Interviewer: The target is a DUF1579 domain-containing protein from Burkholderiales.

Target sequence: MEMIEPTEEHRWLQKFVGDWITESRMPGPDGKDEVFQGRETVKAVGPYWVQCLGTGEMPGGGEATMVLTLGYNVRTKRFVGTWMGSMMTELWVYDITREASGNVLTMAVEGPNMSGDGTALYRDVIELKGNDLRTLTSHMQGPDGNWTPFMMATYTRTGT

Starting minibinder: MVMELFIVPKGGKIFNVYFIPGDKLYFGRAKNKEELLDFLKKAREHLKDDEEIKEFIDELIEIAEKAEDIKEEIKPYKRKRR

Backbone model:
């Protein structure tokens, strides 16, 4: 089978490749942030995919391991991705769009409610800020349809 | 707008506390009800200018003070804002 030529979307995803330190923040009850440290190693899987292996402390568990897989399907013309974490059995399958600016992915999904009761809608927004910095902001949709941010993370590239 | 508190076991008798009094989420950890009360009292002082939120927190504090165990008597708790 002959391999297709990688598209702009595939090459754009390669910007994730490398090693990152992470700092995640959630507001504490007094308005001061609770801060969590971690690391992420991102590797290419051929020219079409990247896989992000993260480790660190997460809300809801001690040391955790997480895998984000991102790609672009040329047949459907859509970004695709999945997330899994060592603390749960749910496979999160995102509906992904990239903003016209070219630097922001919005990753939408329905998954288990954090309360343990039913499901909720989530959005994870990734923004590339140059070659060595990116952010992730996680949102949950409330019953009234408003999006509540609950975690903000920065990823700083290590070693170049 | 719904105001809510929910508590998720983390393991090792540690609980994650999620407090959503509106359009923002506040996070903390508690090993016992004394630490949950400390969370609630900090939130009360921080958000004291919103009377409805303060009343909700006072209700949560009363529930927590009467509880024997953080898990048994403080579950997801919701209240619609007026």
């Amino acid at each position: 089978m002959e391999m297709i030529e990688p598209t702009e979307e595939h090459r754009w995803l390669q910007k994730f490749v490398g090693d990152w330190i992470t700092e995640s923040r959630m507001p504490g009850p007094d308005g001061k942030d609770e801060v969590f440290q971690g690391r992420e190693t991102v590797k290419a899987v051929g020219p079409y995919w990247v896989q992000c292996l993260g480790t660190g402390e997460m809300p809801g568990g001690g040391e955790a391991t997480m895998v984000l897989t991102l790609g672009y399907n040329v047949r459907t013309k859509r970004f695709v991705g999945t997330w899994m974490g060592s603390m749960m059995t749910e496979l999160w399958v995102y509906d992904i769009t990239r903003e016209a600016s070219g630097n922001v992915l919005t990753m939408a999904v329905e998954g288990p409610n954090m309360s343990g009761d039913g499901t909720a809608l989530y959005r994870d927004v990734i923004e590339l800020k140059g070659n060595d910095l990116r952010t992730l902001t996680s949102h949950m949709q409330g019953p009234d349809g408003n999006w509540t941010p609950f975690m903000m993370a920065t990823y700083t590239r290590t070693g170049t | 707008m719904v105001m809510e508190l929910f508590i998720v076991p983390k393991g090792g008798k540690i609980f994650n506390v999620y407090f959503i009094p509106g359009d923002k989420l506040y996070f903390g950890r508690a090993k016992n009800k004394e630490e949950l009360l400390d969370f609630l009292k900090k939130a009360r002082e921080h958000l004291k200018d919103d009377e409805e939120i303060k009343e909700f927190i006072d209700e949560l504090i009363e529930i927590a003070e009467k509880a024997e165990d953080i898990k048994e008597e403080i579950k997801p708790y919701k209240r619609k804002r007026r």

Designer: All structures and effects discussed here are predictions, with no binding measurements behind them.

Interviewer: What happens with Tyr18Lys and Phe27Ser in the binder?

Designer: Predicted binding is greatly reduced. In the parent, Tyr18 rests against the target's Met114. Phe27 lies among target residues Met26, Glu34, Phe36 and Pro59, and forms a backbone hydrogen bond with the target's Pro27. The variant has no reliable pose. Replacing two rings with polar side chains probably strips away nonpolar contact, though either mutation could dominate.

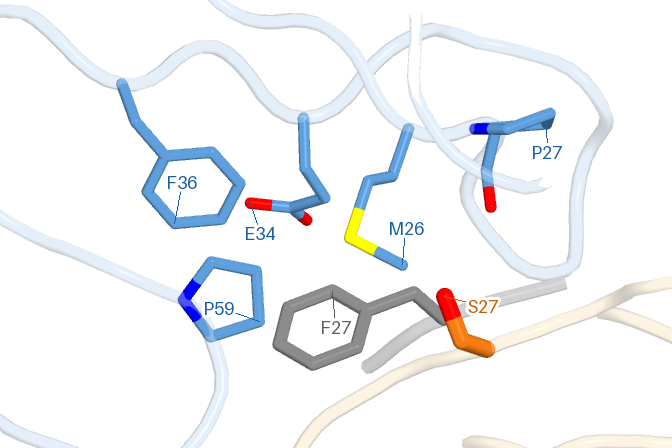
Phe27Ser, overlaid on the parent's pose near target Met26, Phe36 and Pro59, with the old side chain gray, the new one orange and target residues blue. These views use one predicted model apiece and draw its polar contacts as dashes; some don't hold up in repeat predictions, and the text doesn't count them.

Interviewer: How about Asp23Asn with Phe39Met?

Designer: This design is a poorer predicted binder. The binder's loop residue Asp23 only grazes the target's Thr148 and Pro149, whereas Asn23 hydrogen-bonds to target Asp144 and, through its backbone, to Thr148. Met39 keeps the contact Phe39 makes with target Pro29. However, the binder's Lys42 shifts from that proline to target Asp30, and its His46 loses a hydrogen bond to the Asp30 backbone. Those losses may outweigh the new bonds.

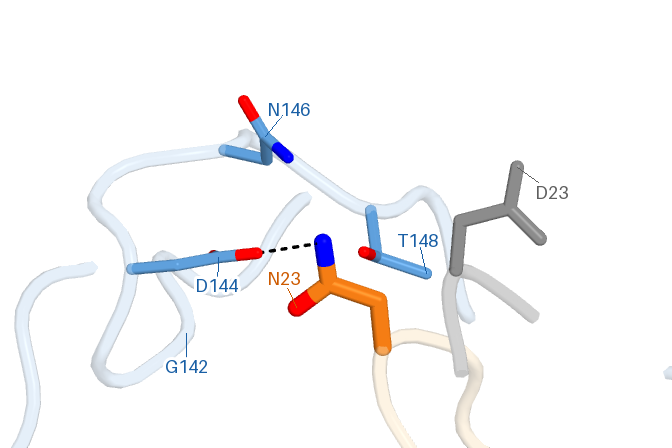
Asp23Asn beside target Asp144, Asn146 and Thr148.

Interviewer: And Phe39Tyr together with His46Lys?

Designer: Predicted affinity decreases sharply. Both positions are in the binder's first helix. Besides hydrogen-bonding, His46 lies against the target's Asp30 and Gly31, next to the Pro29 that Phe39 touches. The variant cannot be placed with confidence, so I can only infer that the added hydroxyl, the flexible lysine or both disturb the fit to this loop.

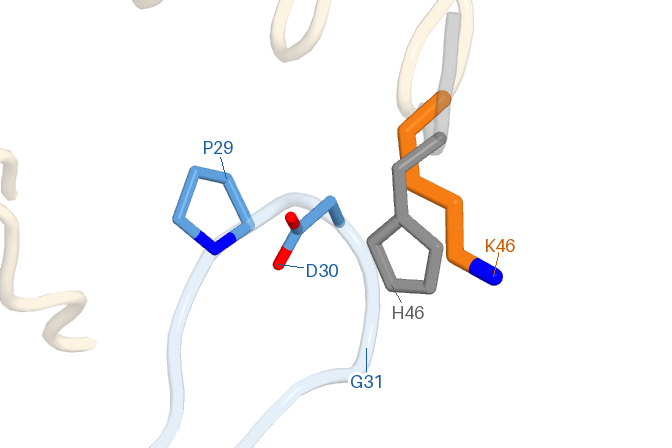
His46Lys with target Pro29, Asp30 and Gly31.

Interviewer: What do Tyr18Val and Lys24Leu do?

Designer: They are predicted to weaken binding greatly. Tyr18, on the binder's second strand, reaches the target's Met114, while Lys24, in a loop, only brushes target Thr148. No dependable complex emerges. Valine may be too short to replace the ring, but the leucine could also contribute.

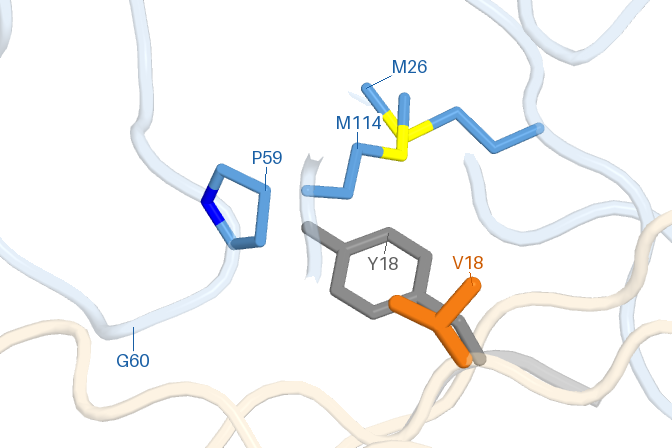
Tyr18Val near target Met26, Pro59 and Met114.

Interviewer: Suppose the mutations are Asp23Gly and Phe39Leu.

Designer: That gives a much poorer predicted binder. Its placement is uncertain, leaving only the parent's contacts to reason from. Asp23 has little contact to lose, but glycine could loosen the binder's loop. Leucine stays hydrophobic, yet lacks the flat face that Phe39 can offer the target's Pro29.

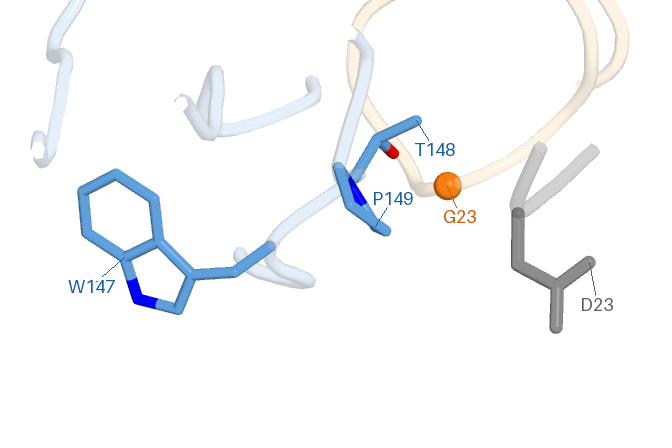
Asp23Gly, superimposed on the parent's pose beside target Trp147, Thr148 and Pro149.

Interviewer: How does Asn16Val fare with Ile20Pro?

Designer: Predicted binding is heavily reduced. Both sit on the binder's second strand with only marginal contacts, Asn16 to the target's Pro59 and Gly60, and Ile20 to its Met140. The variant finds no convincing pose. Proline lacks the backbone NH used in strand pairing, so damage to the fold is plausible, though valine also removes a polar group.

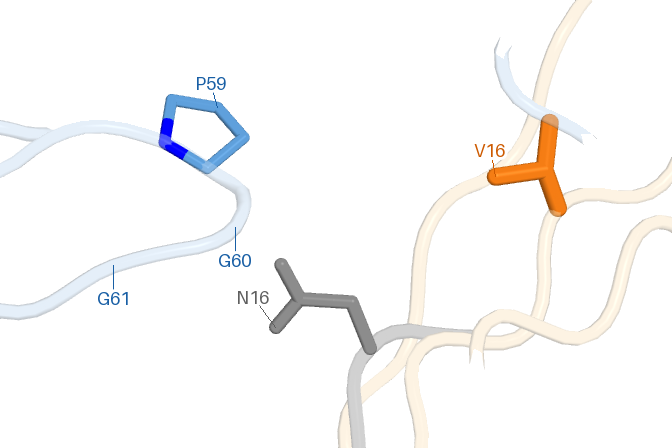
Asn16Val, laid onto the parent's pose near target Pro59, Gly60 and Gly61.

Interviewer: What comes of Tyr18Ile and His46Tyr?

Designer: Predicted affinity decreases. Ile18 loses touch with the target's Met114 and finds no lasting replacement. Tyr46 still covers target Asp30 and Gly31, but without the histidine's hydrogen bond. The binder's Tyr26 also leaves target Pro27. New contacts from binder Leu25 to Met114, and from the binder's Asp23 backbone to target Thr148, apparently fail to compensate.

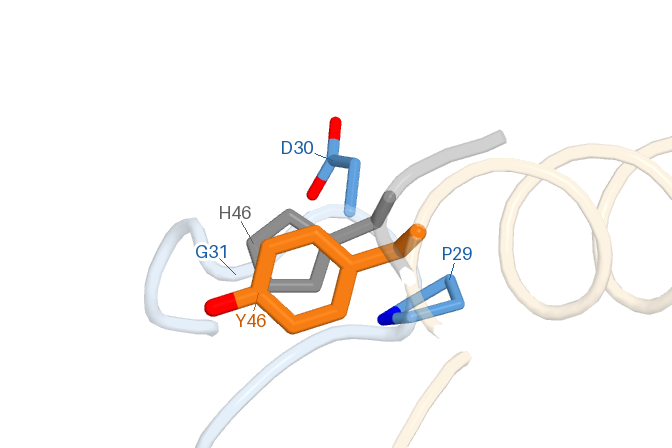
His46Tyr alongside target Pro29, Asp30 and Gly31.

Interviewer: And methionines in the first helix, Phe39Met and Lys42Met?

Designer: The pair is predicted to weaken binding severely. In the parent, both residues lean on the target's Pro29, while the variant has no trustworthy pose. Two flexible methionines may cradle the proline less well. Every design so far that replaces Phe39 falls behind, although each carries another mutation.

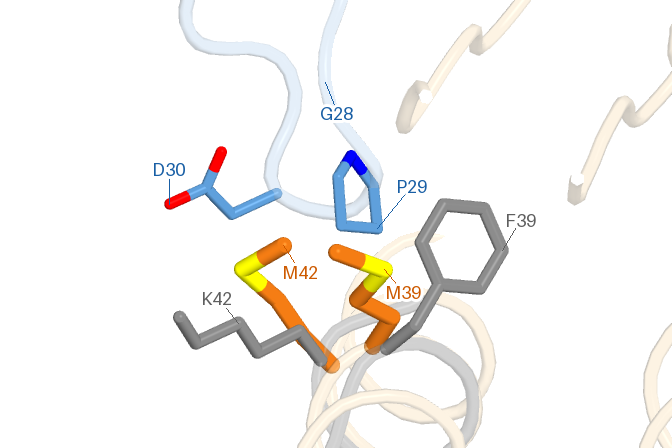
Lys42Met and Phe39Met, overlaid on the parent's pose by target Gly28, Pro29 and Asp30.

Interviewer: What if His46Tyr comes with Lys24Tyr?

Designer: The result is a poorer predicted binder. Tyr24 gains contact with the target's Pro27 and Pro149, and binder Arg29 forms a salt bridge with target Glu34. Yet Tyr46 again lacks the hydrogen bond to the target's Asp30 backbone, and binder Tyr26 again leaves Pro27. Both His46Tyr designs share these losses, which suggests they matter more than the additions.

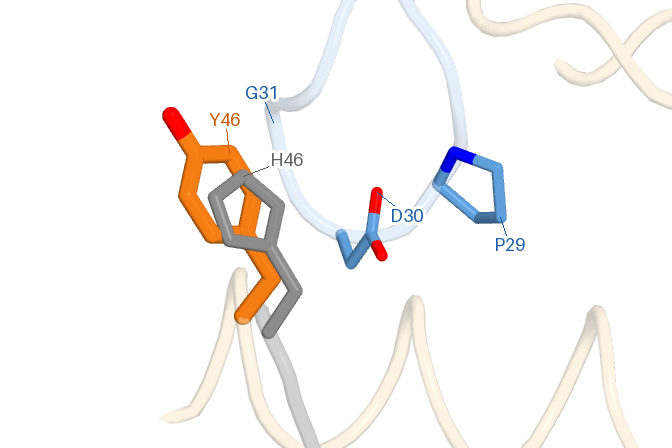
His46Tyr next to target Pro29, Asp30 and Gly31.

Interviewer: What is the effect of Phe6Pro with Pro76Ala?

Designer: Predicted affinity decreases steeply. Phe6, on the binder's first strand, covers the target's Met114 and Ser115, while Pro76, on the fourth, merely skims Ser115. The variant's position cannot be modelled reliably. Proline at position 6 removes an aromatic contact and could distort the strand, but the alanine's share is unknown.

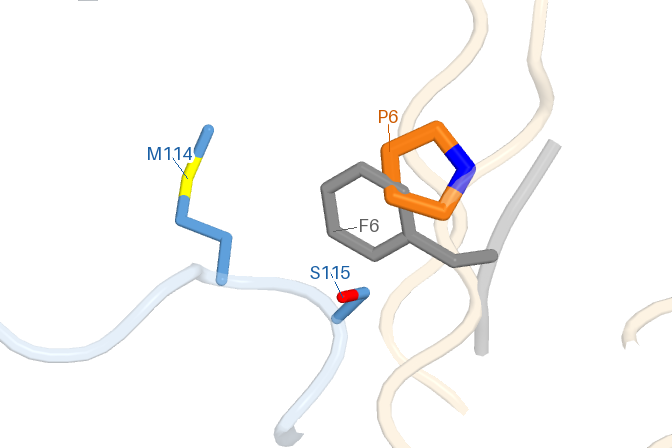
Phe6Pro near target Met114 and Ser115.

Interviewer: How about Leu25Met and Glu68Lys?

Designer: Predicted binding is improved, and this design becomes the parent. On the binder's third strand, Leu25 touches the target's Phe150, whereas Met25 reaches both Phe150 and Met114. A longer, flexible hydrophobic chain seems suited to spanning them. The salt bridge from binder Arg29 to target Glu34 also appears. Loop position 68 has no persistent target contact either way, but an indirect effect of reversing its charge remains possible.

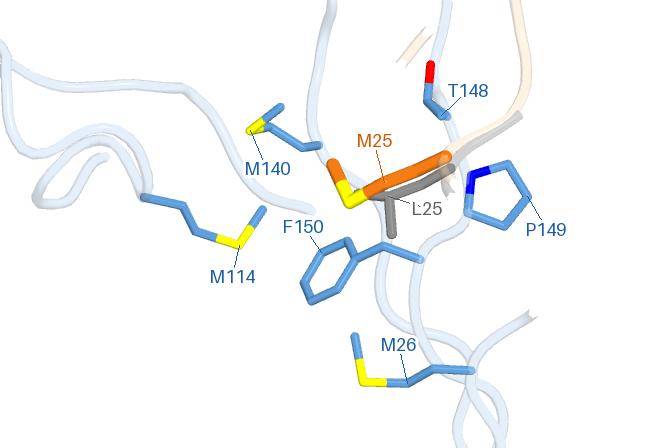
Leu25Met among target Met26, Met114, Met140 and Phe150.

Interviewer: From that parent, what do Phe6Leu and Lys42Met give?

Designer: They give a poorer predicted binder. Leu6 no longer holds the target's Met114 and Ser115, and binder Met25 loses Met114 too. Met42 keeps target Pro29 and adds Asp30, while binder Glu4 and Val8 pick up target Pro143 and Met114, respectively. The missing ring at position 6 is a plausible cause, though it isn't isolated.

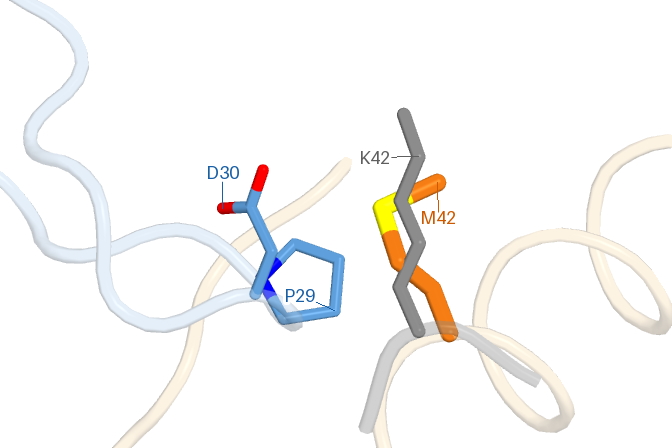
Lys42Met beside target Pro29 and Asp30.

Interviewer: And Phe27Tyr with Pro76Thr?

Designer: Predicted affinity increases, so both are carried forward. Tyr27 preserves the contacts with target Met26, Glu34 and Pro59 and the backbone bond to target Pro27. It regains the target's Phe36, which Phe27 misses in this parent, and adds a hydrogen bond to the target's Gly60 backbone. Binder Ile14 now touches that glycine, while binder Asn16 hydrogen-bonds to it and rests on Pro59. Thr76 only grazes target Ser115. Keeping the ring while adding a hydroxyl is the likelier explanation, though threonine may help.

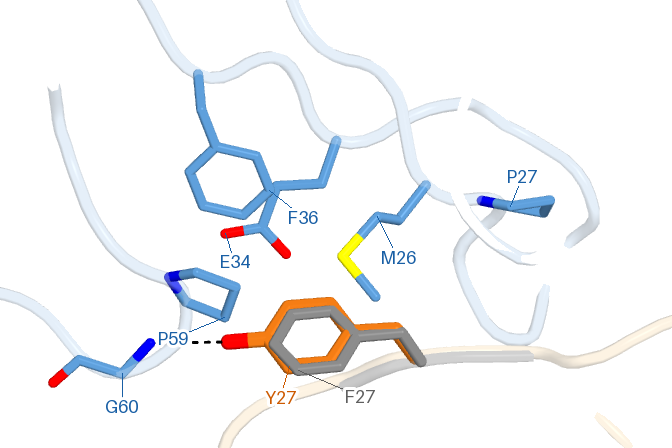
Phe27Tyr with target Met26, Glu34, Phe36, Pro59 and Gly60.

Interviewer: What follows from Val2Ile and Met25Lys?

Designer: Predicted binding is drastically reduced. In the parent, Val2 on the first strand meets the target's Pro143, and Met25 spans its Met114 and Phe150. No credible pose is found for the variant. Isoleucine is a modest enlargement, whereas lysine brings a charge to a nonpolar patch, so I suspect the lysine more.

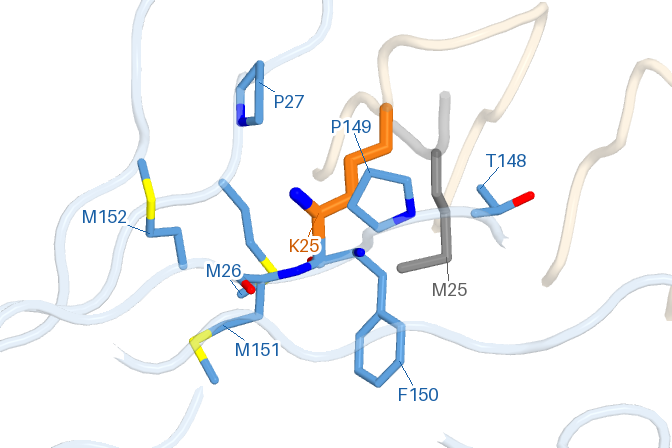
Met25Lys near target Met26, Phe150 and Met152.

Interviewer: How do Ala43Val and Ile53Val compare with the parent?

Designer: They are predicted to strengthen binding, making this the new parent. Ala43, in the first helix, hardly reaches the target's Pro29 in the preceding parent, while Val43 sits against it, probably filling a small gap. Binder Lys10 gains a hydrogen bond to the target's Gly61 backbone, although binder Tyr26 gives up target Gly28 and Pro29. Position 53, in the second helix, stays off the interface, so any contribution from it is presumably indirect.

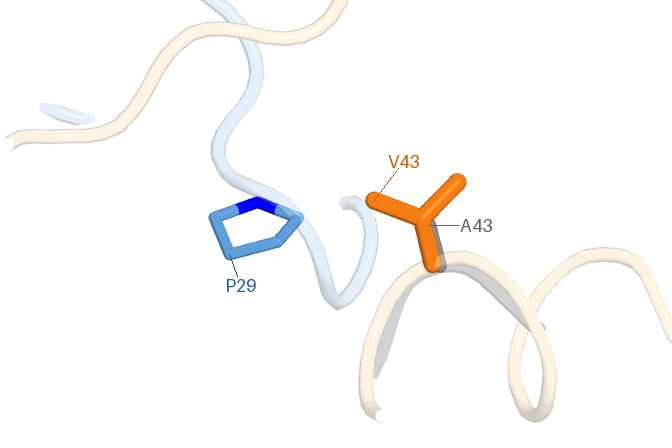
Ala43Val beside target Pro29.

Interviewer: What about Phe6Met with Lys24Arg?

Designer: Predicted affinity decreases. Met6 retains the target's Met114 and Ser115, and Arg24 settles against target Pro27, which Lys24 only brushes. The listed partners at these positions don't explain the decline. Elsewhere, binder Glu4 loses target Pro143, and binder Lys10 loses both target Gly60 and the bond to Gly61, suggesting that the first strand sits less well.

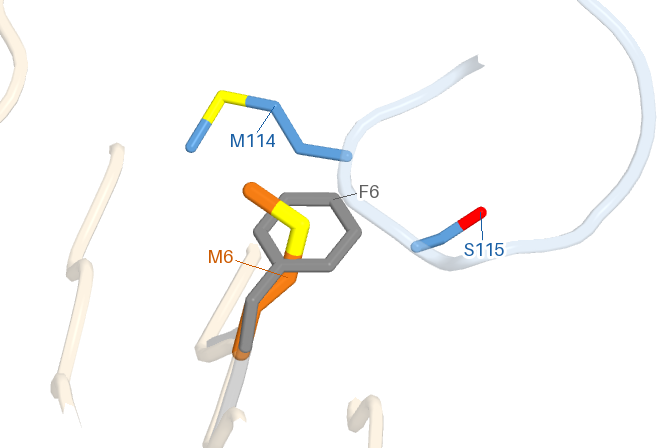
Phe6Met with target Met114 and Ser115.

Interviewer: Which design comes out best overall?

Designer: The one combining Leu25Met, Phe27Tyr, Ala43Val, Ile53Val, Glu68Lys and Pro76Thr. It is a far better predicted binder than the start, with a confidently modelled interface.

Final sequence: MVMELFIVPKGGKIFNVYFIPGDKMYYGRAKNKEELLDFLKKVREHLKDDEEVKEFIDELIEIAEKAKDIKEEIKTYKRKRR

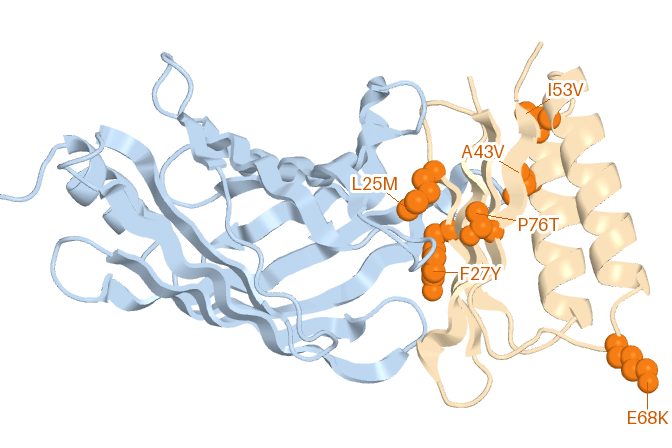
The final complex, with the target pale blue, the binder pale orange and side chains that differ from the start as orange spheres.

Interviewer: So what does this target want from a binder?

Designer: The predictions favor hydrophobic coverage supported by hydrogen bonds to the target's backbone. On the binder's strands, that means tyrosine at 27, pairing with target Pro27 and bonding to Gly60, methionine at 25 against target Phe150, and aromatic rings at 6 and 18 over target Met114. The binder's Lys10 and Asn16 supply hydrogen bonds along the target's Pro59 to Gly61. In the binder's first helix, Phe39, Lys42 and Val43 gather around target Pro29, while His46 bonds to the target's Asp30 backbone.

The predictions disfavor replacing the rings at binder positions 6, 18 and 39, exchanging His46, putting serine at 27 or lysine at 25, and introducing proline into the first two strands. These mutations all come in pairs, so each individual preference is an inference, and extra contacts do not reliably make up for disturbing the existing ones.